# Shaping a minibinder against adenosylcobinamide kinase

The surface that this minibinder covered on bacterial adenosylcobinamide kinase ran from a glycine-rich loop, across helices bearing leucines and phenylalanines, to a polar loop at the far edge. Every structure, outcome and statement about binding here came from computational prediction, not measurement.

Target sequence: MSRIVLVTGGARSGKSRLAEGMALAYGDPLGYVATGRAGDGEMAERIARHRQRRGSMWQTMEEPLLLKEVIVGHDGYFKAILVDCVTLWLSNLLFAHNDRGRVLDEVRELADVLPNLATPLVLVTNEVGAGIVPENALARTFRDLAGEANQILASAADEVHVAMCGLPLKLKG

Starting binder, 64 residues: QKIKYDKKEVLEFIEALRKQTSGKNAEAIEEALERLEKSDSKDQEYLFRAFIFALQKYLLDNMD

Co-folded model of the target and the binder:
């Protein structure tokens, strides 16, 4: 199996289910990195559902900002790590910095360490531009930021998959 | 570099995202929209926080 996998897709594409299945193939135990803030009720509910679905095989790590650090710090602990998701992580970085260049620098720093990891990694991201993007400069700014981040991560990944209509299509690897 | 926020553009952004969300996320976005509409502030920090809040509620709605 490839060591670094990026899974992308639009809204309601099946990307989360596909990515979870890829991580499960590596065995037990598994790391789940939640990049949404647990204080948000909807994110807390998502984390709880994930914990309950597969019992004790998943260990949840709630980390909205320090994604590189949490992955590196847990290298060697798990059969695989699933990151859910890159797009929320980007929004948290934008909240912390309000600077596209600094957000993309953080993405590049993550990409730079990926080849050195021993632990298989499955990253979930979004095709923001495939959705209904409002005719608005701020919407286009985030769309473009997410697209650029996805390109950086895809370049570093061993495999890239897009979920369309609940079906996987391998783009790389 | 840093993103600049205009109240009109932020309002349009939040309104568009509200229309594309449902349930509790849409309710949270609607509340943020109402607060922003009543505000006279052109404070960049306030506009920025409103933008990020709505964006994150939208992203949560689209994680699957």
């Amino acid at each position: 199996m490839s060591r670094i996998v990026l899974v992308t897709g639009g809204a309601r594409s099946g990307k989360s289910r596909l990515a979870e299945g890829m991580a499960l193939a590596y065995g037990d135990p598994l790391g789940y990195v939640a990049t949404g803030r647990a204080g948000d009720g909807e994110m807390a509910e998502r984390i709880a559902r994930h914990r309950q679905r597969r019992g004790s095989m998943w260990q949840t790590m709630e980390e909205p900002l320090l994604l590189k650090e949490v992955i590196v710090g847990h290298d060697g602990y798990f059969k695989a790590i699933l990151v859910d998701c890159v797009t929320l992580w980007l929004s948290n970085l934008l909240f912390a910095h309000n600077d596209r260049g600094r957000v993309l620098d953080e993405v590049r720093e993550l990409a730079d360490v990926l080849p050195n990891l021993a632990t298989p990694l499955v990253l979930v991201t979004n095709e923001v531009g495939a959705g209904i993007v409002p005719e608005n400069a701020l919407a286009r700014t985030f769309r473009d930021l997410a697209g650029e981040a996805n390109q950086i991560l895809a370049s570093a990944a061993d495999e890239v998959h897009v979920a369309m209509c609940g079906l996987p299509l391998k783009l790389k690897g | 570099q840093k993103i600049k926020y205009d109240k009109k553009e932020v309002l349009e952004f939040i309104e568009a995202l509200r229309k594309q969300t449902s349930g509790k996320n849409a309710e949270a976005i609607e509340e943020a929209l109402e607060r922003l509409e009543k505000s006279d502030s052109k404070d960049q920090e306030y506009l920025f926080r409103a933008f990020i809040f709505a964006l994150q509620k939208y992203l949560l709605d689209n994680m699957d």

The binder's third helix supplied much of the interface, helped by its first helix and both ends. Each set of swaps was made on the working design, the best binder so far, and compared with it.

## The binder's helices and C-terminal tail

The first design combined F13P, Q56F and L59V. Binder F13 had touched target N136, L138 and A139; Q56 had hydrogen-bonded to target S91 and N92; and L59 had rested against target T87, L88 and F142. It ranked far worse. Proline kept only glancing contacts, phenylalanine lost the hydrogen bonds, and valine no longer reached target F142. Any of these losses could have mattered, as could proline's tendency to disrupt helices.

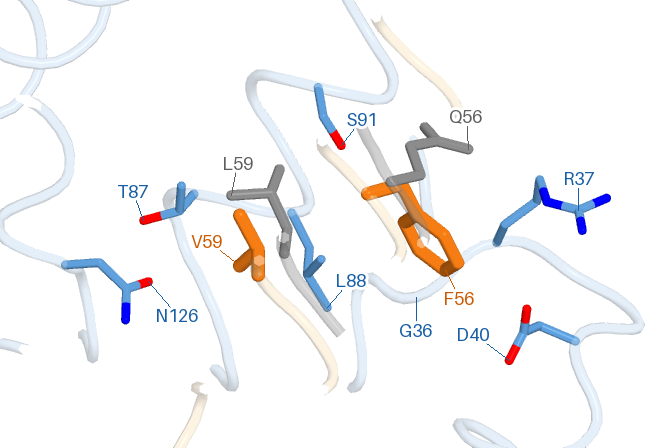
Q56F and L59V near target T87, L88 and S91, with old side chains gray, new ones orange and target residues blue. Dashes in these pictures mark polar contacts in a single prediction; some don't hold up in repeat predictions, and the text doesn't count them.

Next came F13Q, Q56S and D64E. Binder F13 and Q56 had the contacts just described, while D64 had backbone hydrogen bonds with target S13 and G14 and a salt bridge to target R46. This design also ranked far worse. Glutamine hydrogen-bonded to target N136, but serine and glutamate only grazed the surface, suggesting that both sites were sensitive to side-chain length.

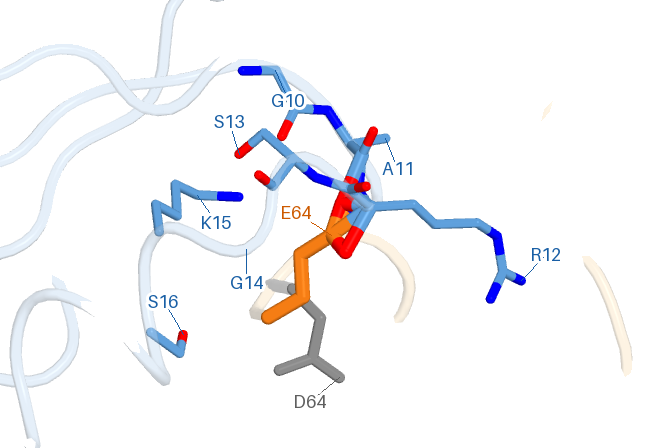
D64E beside target residues G10 through S16.

Of the residues changed by I3L, R18A and A32M, only I3 had steady contacts, touching target L94 and T141 and making a backbone hydrogen bond to target N98. The ranking stayed about the same, and the swaps were dropped. Leucine still engaged target N98 and T141, and the other positions stayed out of steady contact, which probably explained the tolerance.

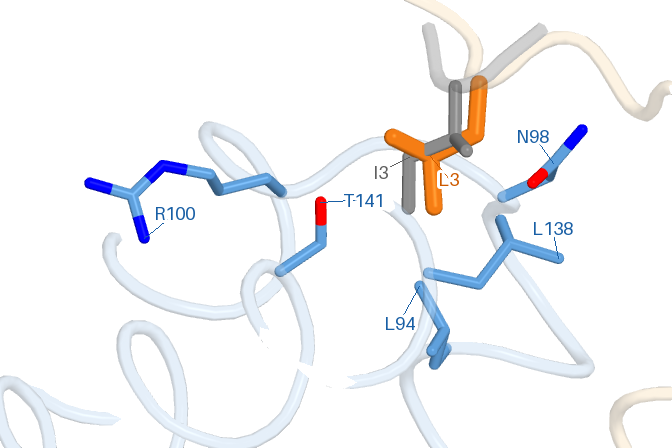
I3L near target L94, N98 and T141.

## Along the third helix

L60E put a charge where leucine had lain against target M43 and L88. The design ranked about level and was not kept. Glutamate touched the same pair, perhaps using its carbon stem in place of leucine's.

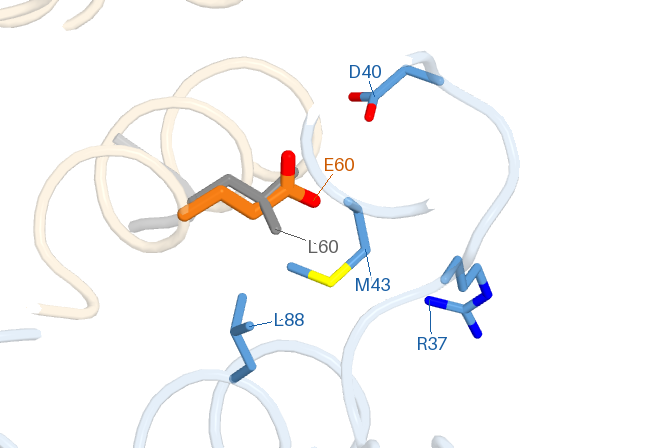
L60E beside target M43 and L88.

Another design joined Q1R, L55F and L60Q. Binder Q1 had brushed target N98 to R100, L55 had touched target F142, and L60 target M43 and L88. It ranked worse. Arginine gained a backbone bond with target R100 and glutamine kept leucine's partners, but phenylalanine met target S91 instead of F142. Binder L59 lost that partner too, so the ring may have disturbed the hydrophobic center.

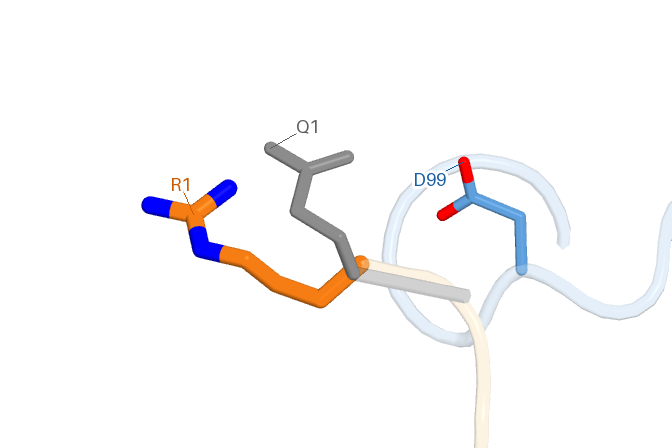
Q1R next to target D99.

On its own, L59F enlarged the leucine that sat against target T87, L88 and F142. The result ranked worse. Phenylalanine kept those neighbors and added target V128, but binder F51 lost target L94 and binder N62 lost its backbone bond to target N126. The extra bulk probably shifted the helix, buying a local contact at a cost elsewhere.

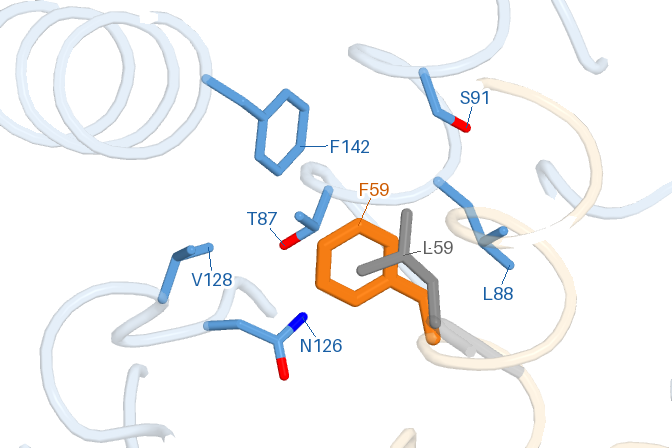
L59F among target T87, L88, V128 and F142.

K24I, L55Q and L60Y changed a lysine that had skimmed target E42, the leucine at target F142, and the leucine at target M43 and L88. Together they ranked worse. Isoleucine settled against target E42, glutamine added a hydrogen bond to target S91, and tyrosine extended to target D40 and E42. However, binder F13, F51 and L59 lost target L138, L94 and F142, respectively, and these hydrophobic losses may have outweighed the gains.

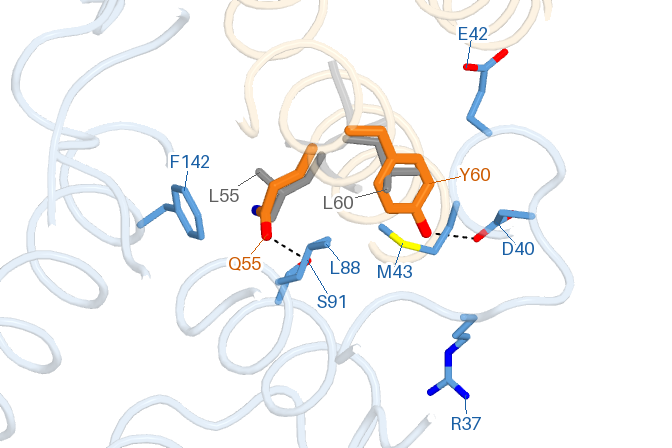
L60Y and L55Q with target D40, E42, S91 and F142.

The following design carried K2R, F51Y and N62R. Binder K2 had grazed target H97 to D99, and F51 had touched target L94 and L138. Binder N62 had met target A11, with backbone bonds to target K15 and N126. This combination ranked better and became the working design. Both arginines kept their predecessors' contacts, while tyrosine gave up target L94 but hydrogen-bonded to the backbone of target L138. Its added hydroxyl was a plausible source of the gain, though no swap was tested alone.

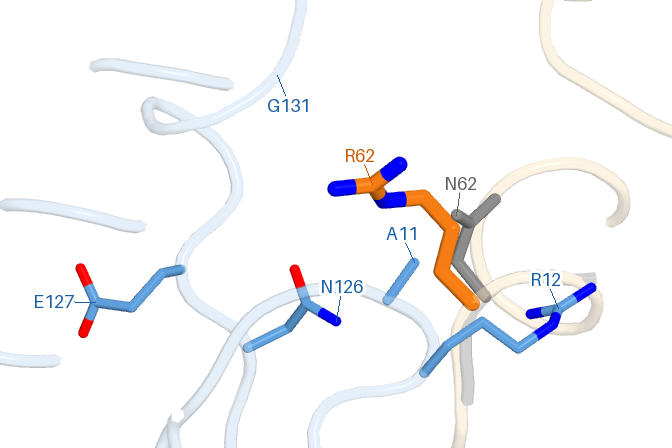
N62R near target A11, R12, N126 and E127.

## The chain ends and the central hydrogen bonds

Q1S shortened the binder's first residue, whose backbone now bonded to target D99. The design ranked about the same and was set aside. Serine made the same bond, which presumably did not depend on the side chain.

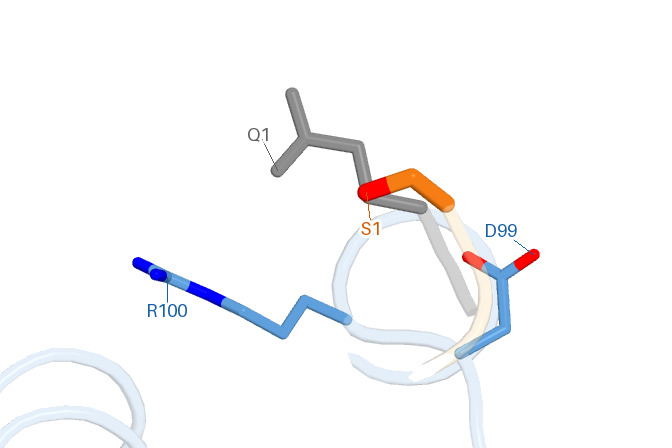
Q1S beside target D99 and R100.

Q56H replaced the glutamine that hydrogen-bonded to target S91 and N92. This single swap ranked worse. Histidine leaned on target L88 and made neither bond. Phenylalanine and serine had lost them too, so glutamine's reach and its amide, both donor and acceptor, seemed well matched to this polar spot.

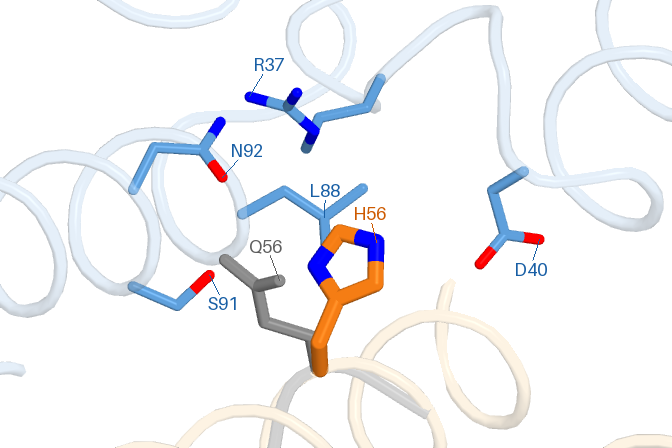
Q56H near target L88, S91 and N92.

R2Y, L60F and D64S came together. Binder R2 had lightly touched target H97 to D99, L60 had met target M43 and L88, and D64 had held target S13, G14 and R46. The design ranked worse. Tyrosine lay against target D99 and phenylalanine added target E42, while serine's backbone bonds moved to target R12 and K15. Losing the salt bridge may have cost more than the rings supplied.

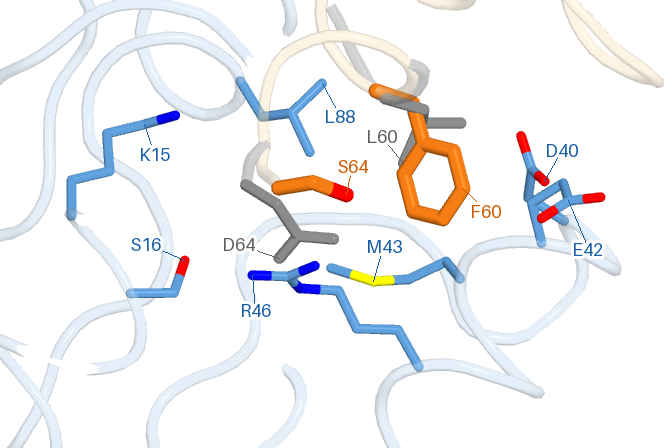
D64S and L60F with target K15, E42, M43 and R46.

## Around target L94, F95 and L138

F48L trimmed a binder ring that had contacted target L94, F95 and N98. It ranked better and was carried into the working design. Leucine kept target F95 and N98, while binder Y51 now reached target L94. The smaller side chain may have made room for the tyrosine one helical turn away, although binder I3 lost target T141 and binder L60 lost target L88.

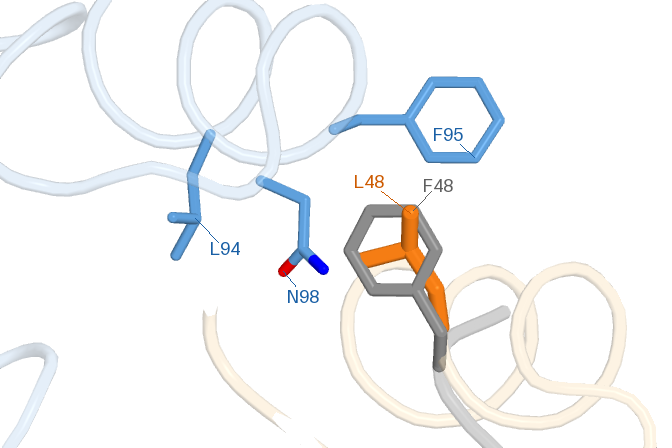
F48L beside target L94, F95 and N98.

V10Y, Q20R and Y51H followed. Binder V10 had touched target L138, Q20 target I132, and Y51 target L94 and L138. The design ranked far worse. It could not be placed reliably on the target, so there were no contacts to explain the result.

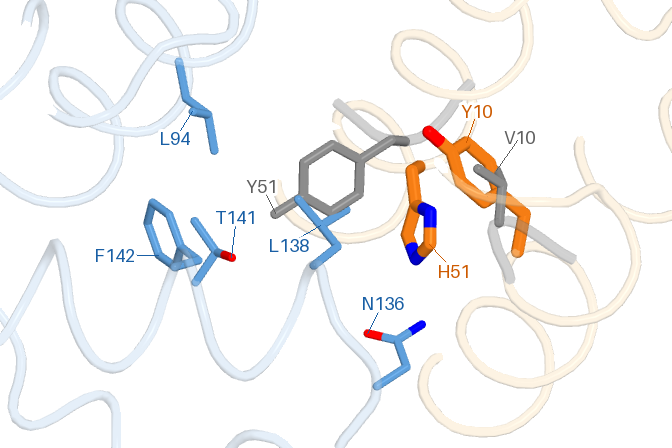
Y51H and V10Y with target L94, L138 and F142.

Another design combined Y5I, F13E and Y58N. Binder Y5 had hydrogen-bonded to target N98 and touched target L138, F13 had covered target L138 and A139, and Y58 had brushed target I132. It ranked worse. Isoleucine only grazed target L138, glutamate kept just target A139, and asparagine had no lasting partner. Binder A16 and Q20 also lost contact, suggesting that removing the rings loosened the first helix from the target.

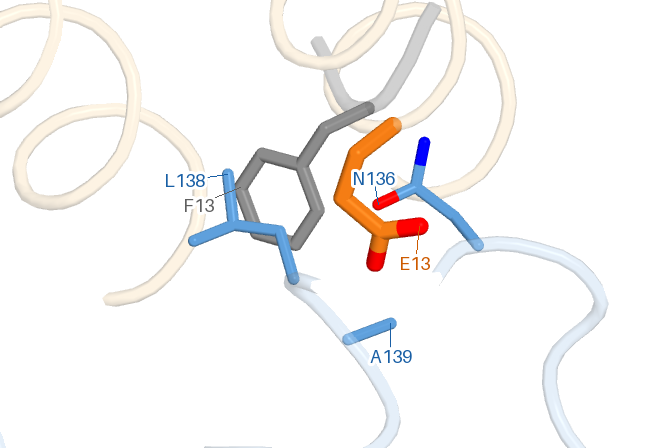
F13E near target N136, L138 and A139.

## The N-terminus and the third helix

Q1S was tried again, on a working design whose glutamine only skimmed target N98 to G101. Again the ranking hardly moved, and glutamine stayed. Serine made a backbone bond to target D99, apparently of little consequence at this edge.

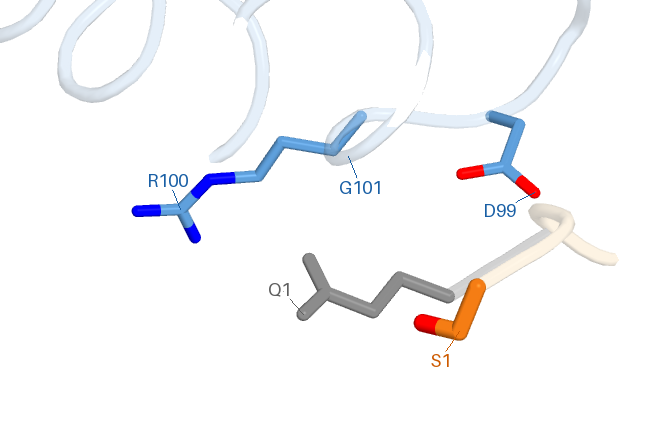
Q1S beside target D99, R100 and G101.

L48V, Y51E and L59N altered one face of the third helix. Binder L48 had touched target F95 and N98, Y51 target L94 and L138, and L59 target T87, L88 and F142. This design ranked far worse, and no trustworthy arrangement of the complex emerged. Charged and polar groups probably suited these oily sites poorly, but no contacts were available to confirm that.

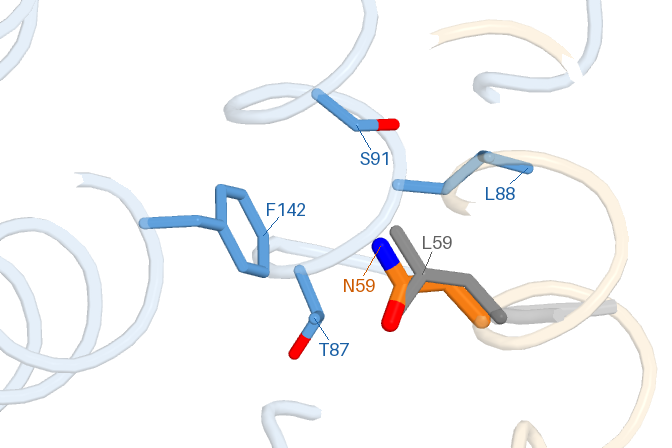
L59N with target T87, L88, S91 and F142.

## The whole interface

The best design overall carried K2R, F48L, F51Y and N62R. It ranked better than the start, and its interface was predicted with confidence.

Final sequence: QRIKYDKKEVLEFIEALRKQTSGKNAEAIEEALERLEKSDSKDQEYLLRAYIFALQKYLLDRMD

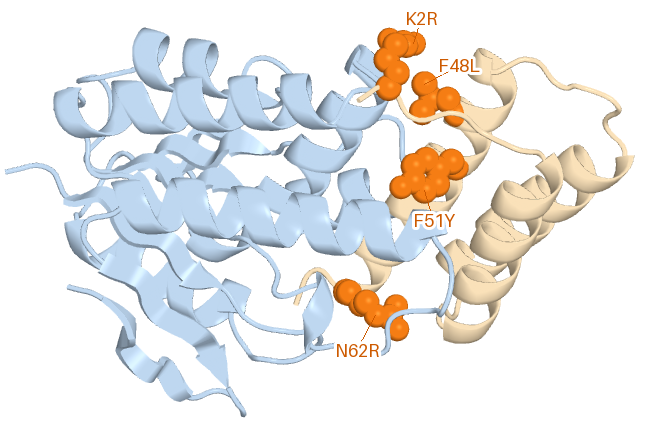
The final complex, with the target pale blue, the binder pale orange and the side chains changed by K2R, F48L, F51Y and N62R as orange spheres.

The predictions favored a hydrophobic face of moderate bulk on the third helix: binder L48 and I52 against target F95, L55 against target F142, and L59 against target T87, L88 and F142. Single swaps favored leucine over phenylalanine at both 48 and 59. Around target L138, the favored design placed aromatic residues at binder positions 5, 13 and 51, with Y51 adding a hydrogen bond. That tyrosine's benefit was never separated from the arginines at 2 and 62.

For polar anchors, the predictions favored binder Q56 opposite target S91 and N92 and, on evidence from combined swaps only, binder D64 opposite target R46. Binder positions 1, 3, 18 and 32 tolerated some change, and 60 accepted glutamate. The predictions argued against enlarging L59 or replacing Q56 and, less directly, against removing the ring at 13 or putting strongly polar side chains at 51, 55 or 59.